User: What is the target, and where does the binder sit?

Advisor: The target is a SiaC family regulatory phosphoprotein domain-containing protein from Lishizhenia sp., possibly just one domain of it. The binder is a nanobody whose CDR3 loop lies along a target strand, pairing backbone to backbone. All structures and outcomes here are computed, by comparing predicted interfaces, rather than measured.

User: Here are the sequences, numbered sequentially rather than by an antibody scheme.

Target: MEPISIEGSPKTPTVKFDASEGIIEIKGRSIPENSIEFYKPLVDWLDEYQKDPLPLTKVNIQLEYFNTLLIKSVVILPL

Starting nanobody: QVQLQESGGGLVQAGSSLRLACAATGSIFSKLDLGWYRQAPGKQRGMVAIIASDGGTDYADSVKGRFTISRDNAKNTVYLQMNSLKPEDTATYYCHAILIDIEGLNLVIELYWGQGTQVTVSS

Mutations are always in the nanobody. Its Leu105 only grazes target Ile61, Gln62 and Leu63. Is Leu105Ile predicted to be a stronger binder?

Advisor: No, it is predicted to bind about as well. Ile105 and binder Asn106 rest against target Gln62, and Asn106 hydrogen-bonds to it, without clear benefit. The starting design stays.

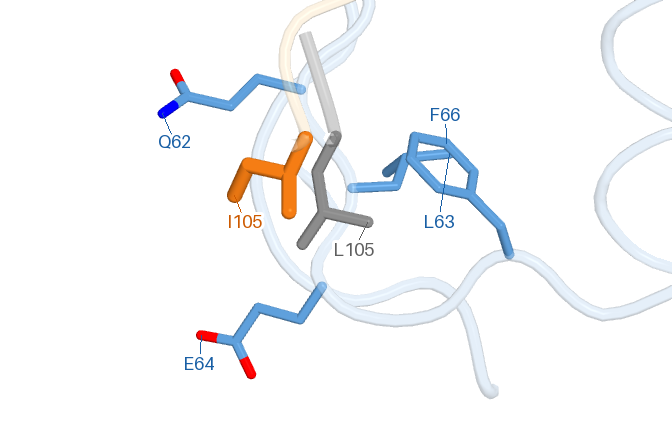
Leu105Ile near target Gln62 and Leu63, with the old side chain gray, the new one orange and target residues blue. In every panel, a dashed line is a polar contact in that particular model; the text counts only contacts that most of the models share.

User: Leu111 pairs with target Thr57's backbone and contacts Thr57 and Leu79. Is Leu111Phe expected to enhance affinity, reduce it or be neutral?

Advisor: It is predicted to enhance affinity. Phe111 keeps those contacts and reaches target Val59, which binder Ile109 stops packing against. Binder Trp113 gains target Pro78 and Leu79, including a hydrogen bond to Leu79's backbone. The larger ring probably fills this hydrophobic patch better. This becomes the best design so far.

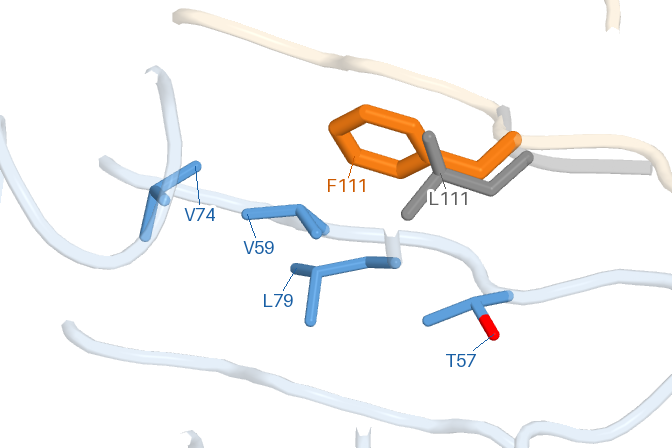
Leu111Phe with target Thr57, Val59, Val74 and Leu79.

User: Ile109 makes a backbone hydrogen bond with target Val59. How does Ile109Gln alter predicted recognition?

Advisor: It worsens greatly, so Ile109 stays. The backbone bond survives, and the contacts don't explain the drop. Possibly a polar amide is ill suited to the nearby target valines.

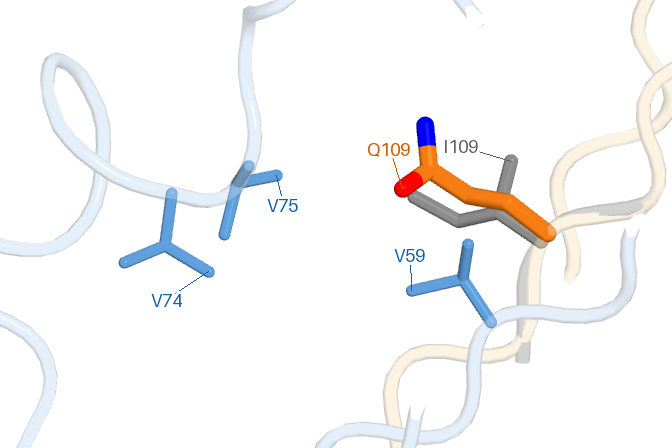
Ile109Gln with target Val59, Val74 and Val75.

User: Ile98 has no consistent target contact, and Leu105 now leans on target Glu64. How would Ile98Val/Leu105Asn change the interaction?

Advisor: The prediction shows little change. Val98 also lacks a consistent contact, while Asn105 forms a backbone hydrogen bond with target Leu63, perhaps just trading one peripheral contact for another. Neither is kept.

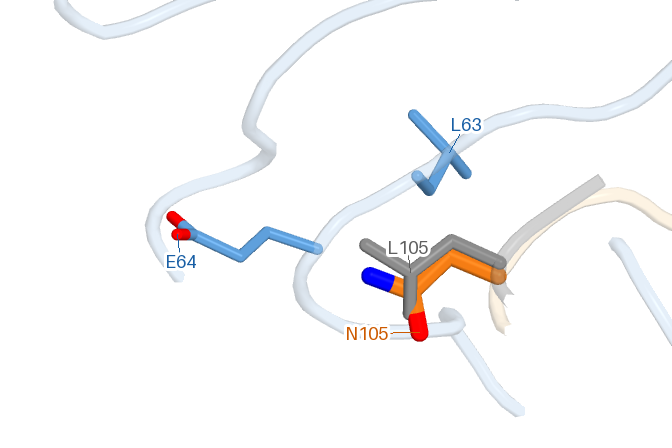
Leu105Asn with target Leu63 and Glu64.

User: Asn106 only brushes target Ile61 and Gln62. Does Asn106Ala give a stronger predicted binder?

Advisor: No, a far weaker one, and it is dropped. The model cannot place the mutant reliably. Such light contacts don't explain that, though asparagine may help shape the loop.

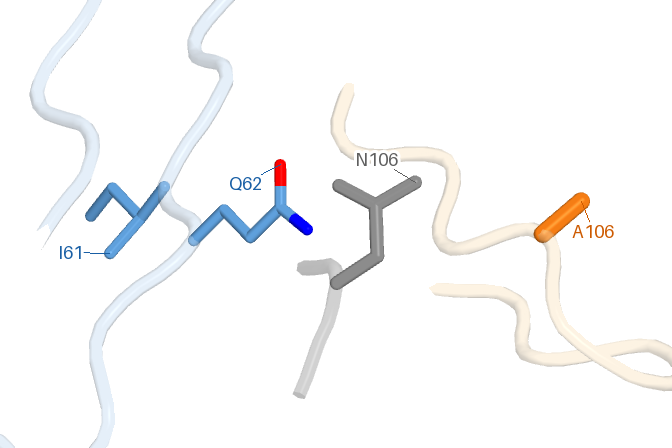
Asn106Ala, laid onto the earlier design's pose, with target Ile61 and Gln62.

User: Leu105 touches target Glu64, and Phe111 covers target Thr57, Val59 and Leu79. How would you categorise Leu105Arg/Phe111Thr?

Advisor: As strongly affinity-reducing in the prediction, so neither is kept. Arg105 still touches Glu64. Thr111 retains the backbone bond but packs only against Leu79. Binder Ile109 regains Val59, but binder Tyr37 loses target Pro78, and Trp113 loses Leu79. Threonine is probably too small and polar here, although the mutations aren't separated.

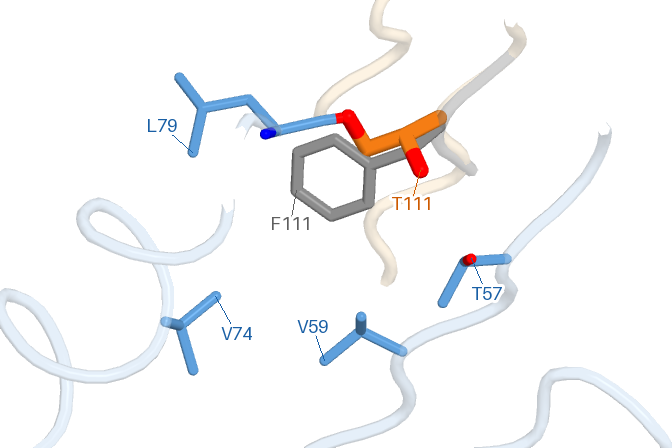
Phe111Thr with target Thr57, Val59, Val74 and Leu79.

User: Tyr112 lies against target Leu56. What does Tyr112Trp do to recognition?

Advisor: Predicted recognition becomes much worse, and Tyr112 stays. Trp112 still meets Leu56, and binder Ile109 regains target Val59, but neighbouring Trp113 loses its packing and hydrogen bond with target Leu79. The bulkier ring may shift this end of the loop.

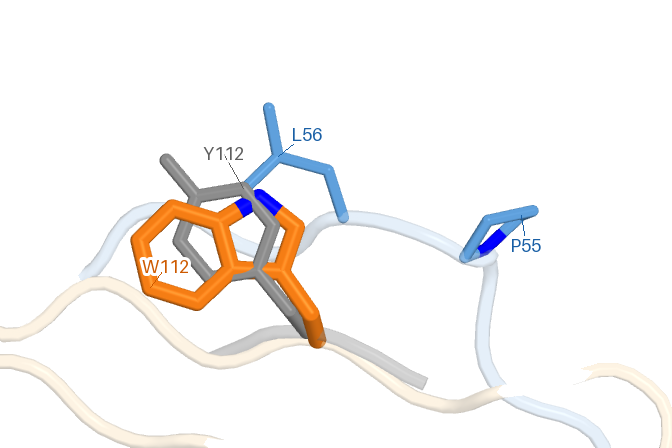
Tyr112Trp with target Pro55 and Leu56.

User: With Leu105 on target Glu64 and Tyr112 on target Leu56, how would Leu105Ile/Tyr112Phe change the interaction?

Advisor: It is predicted to weaken it greatly, leaving no dependable binding arrangement, so both are discarded. Leu105Ile was neutral in the starting design, which casts suspicion on Tyr112Phe, but the background differs and the contacts offer no explanation.

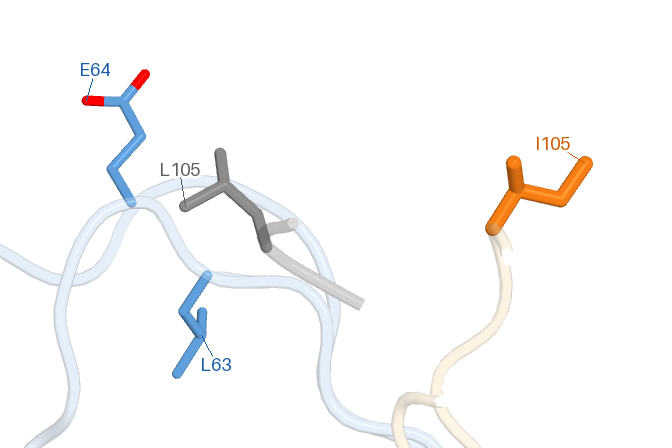
Leu105Ile, laid onto the earlier design's pose, with target Leu63 and Glu64.

User: Leu107 pairs with target Ile61's backbone and contacts Ile61 and Phe66. Is Leu107Ile expected to bind more strongly?

Advisor: No, predicted binding is about the same. Ile107 keeps the backbone bond and Phe66 but loses the packing against Ile61. A similarly sized hydrophobic side chain seems adequate. Leu107 remains.

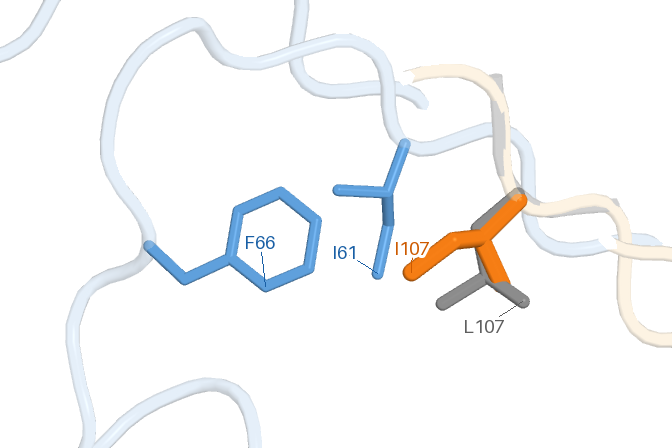
Leu107Ile with target Ile61 and Phe66.

User: Leu105 touches target Glu64, Ile109 pairs with target Val59, and Phe111 covers target Thr57, Val59 and Leu79. Which category fits Leu105Ser/Ile109Asn/Phe111Arg?

Advisor: Strongly affinity-reducing, by the prediction, which finds no reliable placement. Putting an amide and a charge against hydrophobic target surface is plausibly costly, but no single mutation can be blamed. None is kept.

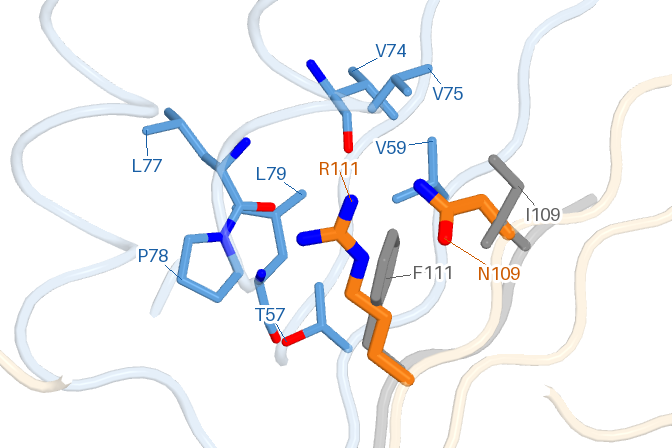
Phe111Arg and Ile109Asn, laid onto the earlier design's pose, near target Thr57, Val59, Val74, Val75 and Leu79.

User: How does Tyr112Ser, replacing the ring that rests on target Leu56, alter recognition?

Advisor: Predicted recognition worsens sharply, with no trustworthy model of the complex. A small polar serine may support this stretch of the strand poorly. Tyr112 stays.

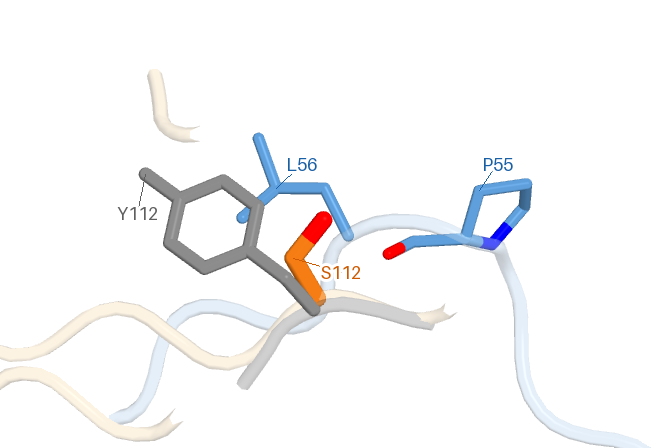
Tyr112Ser, laid onto the earlier design's pose, with target Pro55 and Leu56.

User: Leu105 contacts target Glu64, and Glu110 contacts target Lys58. How would Leu105Pro/Glu110Arg change the interaction?

Advisor: It is expected to weaken it greatly, and the binder's position becomes uncertain. Proline restricts the backbone and cannot donate a hydrogen bond, while arginine puts a positive charge beside Lys58. Either could be responsible, and both are dropped.

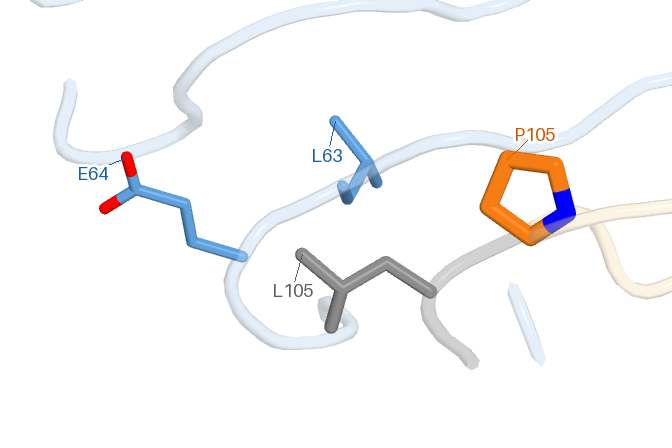
Leu105Pro, laid onto the earlier design's pose, with target Leu63 and Glu64.

User: Ile50, in CDR2, has no regular target contact, and Val108 skims target Val59 and Asn60. Is Ile50Leu/Val108Asn a stronger predicted binder?

Advisor: Yes, it is predicted to be stronger. Leu50 makes no regular contact either, but Asn108 hydrogen-bonds to target Asn60, as do binder Asn106 and the backbone of Leu107. Amides can both donate and accept hydrogen bonds, so this network is a likely reason, though Val108Asn isn't tested alone. Both mutations join the best design so far.

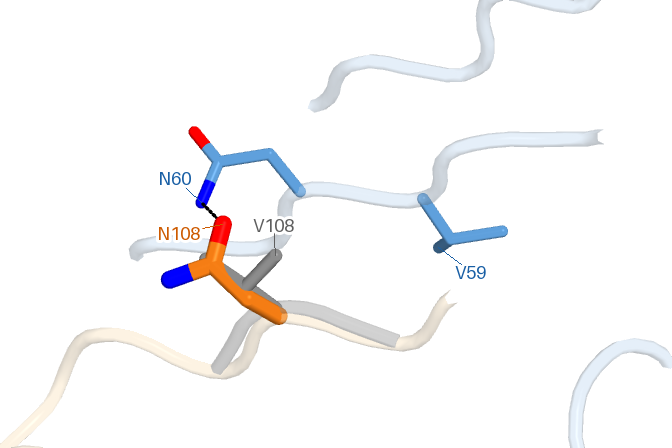
Val108Asn with target Val59 and Asn60.

User: Leu105 now only grazes target Ile61 through Glu64. How would you categorise Leu105Asn alone?

Advisor: As affinity-neutral in the prediction. Asn105 sits against target Leu63 and pairs with its backbone, and binder Asn106 contacts target Gln62. These peripheral contacts apparently add little, and Leu105 stays.

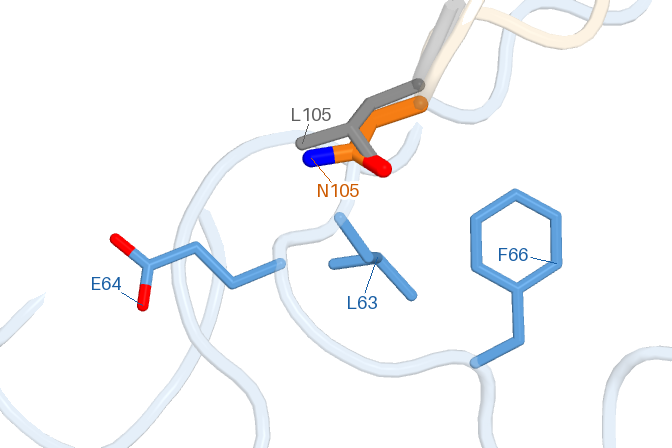
Leu105Asn with target Leu63, Glu64 and Phe66.

User: Glu110 lightly touches target Leu56, Thr57 and Lys58, while Phe111 contacts target Thr57, Val59, Val74 and Leu79. How does Glu110Leu/Phe111Met alter recognition?

Advisor: Predicted recognition worsens, so neither is kept. Leu110 packs against Leu56 and Lys58, and binder Ile109 regains Val59, but Met111 retains only Thr57. Binder Gln1, Leu107 and Trp113 lose contacts with target Leu56, Asn60 and Pro78, respectively. Flexible methionine may fill the patch less well than a ring, though losing Glu110's charge could also matter.

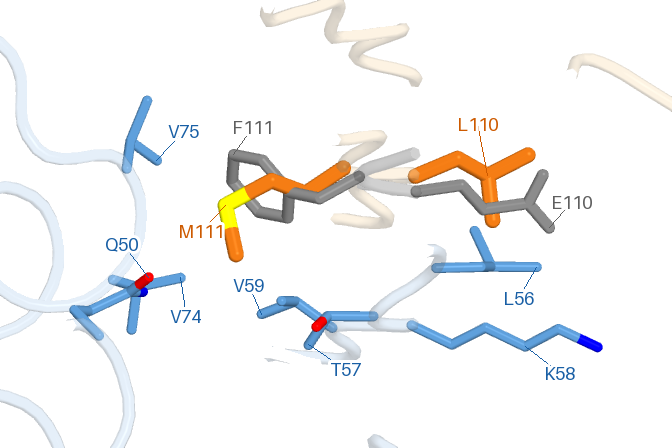
Phe111Met and Glu110Leu near target Leu56, Thr57, Lys58, Val59 and Val74.

User: Ile28 and Asp33, in CDR1, make no lasting target contact, and Leu105 grazes target Ile61 through Glu64. How would Ile28Ser/Asp33Asn/Leu105Asn change the interaction?

Advisor: It is predicted to strengthen it, giving a new best design so far. Asn105 hydrogen-bonds to target Glu64's backbone, binder Ile100 gains target Val75, and Asn106 contacts target Gln62. Ser28 and Asn33 have no lasting target contact. Since Leu105Asn alone was neutral, one or both CDR1 mutations probably contribute indirectly.

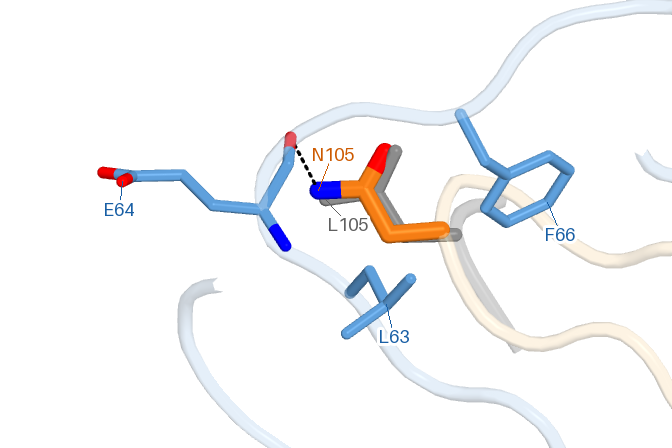
Leu105Asn with target Leu63, Glu64 and Phe66.

User: Leu107's backbone bonds to target Asn60 and Ile61, and it contacts target Ile61, Phe66 and Ile71. Does Leu107Phe make a stronger predicted binder?

Advisor: No, a weaker one, so Leu107 stays. Phe107 keeps the hydrogen bonds but loses Ile71. Binder Ile100 loses target Val75, and Ile109 loses both Val74 and Val75. The ring may be too bulky, easing the loop away from the target's helix.

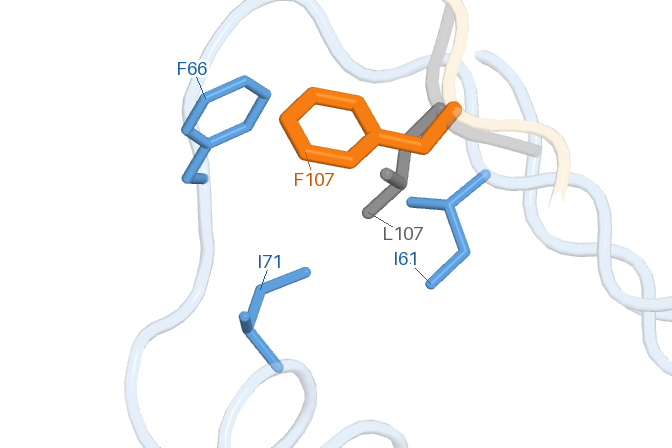
Leu107Phe with target Ile61, Phe66 and Ile71.

User: Tyr112 still rests on target Leu56. Which category fits Tyr112Ile?

Advisor: Affinity-neutral, as predicted here, and it isn't adopted. Ile112 only brushes target Pro55 and Leu56. Binder His96 gains target Pro78, while Ile100 and Ile109 lose target Val75. Tyrosine therefore seems dispensable in this background, perhaps because isoleucine suits a strand or the other mutations add tolerance.

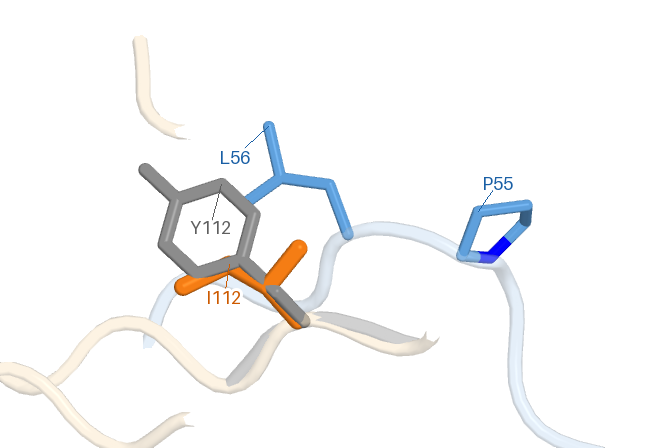
Tyr112Ile with target Pro55 and Leu56.

User: Which design is best overall?

Advisor: The one carrying Ile28Ser/Asp33Asn/Ile50Leu/Leu105Asn/Val108Asn/Leu111Phe. It is predicted to bind far better than the start, with a confidently modelled interface.

Final nanobody: QVQLQESGGGLVQAGSSLRLACAATGSSFSKLNLGWYRQAPGKQRGMVALIASDGGTDYADSVKGRFTISRDNAKNTVYLQMNSLKPEDTATYYCHAILIDIEGNNLNIEFYWGQGTQVTVSS

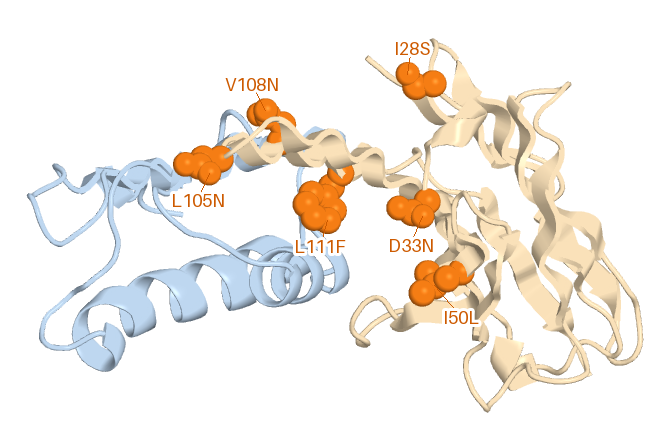
The final complex, with the target pale blue, the binder pale orange and side chains that differ from the start as orange spheres.

User: What does this target want from a binder?

Advisor: The predictions favor a strand whose positions 107, 109, 111 and 113 pair with the backbone of target Ile61, Val59, Thr57 and Pro55. Their side chains are best kept hydrophobic: leucine or isoleucine at 107 by target Phe66, isoleucine at 109 against Val74 and Val75, phenylalanine at 111 across Val59, Val74, Val75 and Leu79, and tryptophan at 113 by Pro53, Pro78 and Leu79.

Between them, the predictions favor asparagines at binder 106 and 108, hydrogen-bonding to target Asn60, and tyrosine at 112 against target Leu56, with isoleucine tolerated in the final design. Position 105 accepts leucine, isoleucine or asparagine.

They disfavor alanine at 106, phenylalanine at 107, glutamine at 109, and tryptophan or serine at 112. Replacing Phe111, reversing Glu110's charge, or placing proline at 105 or phenylalanine at 112 also looks risky, though those changes appear only in combinations.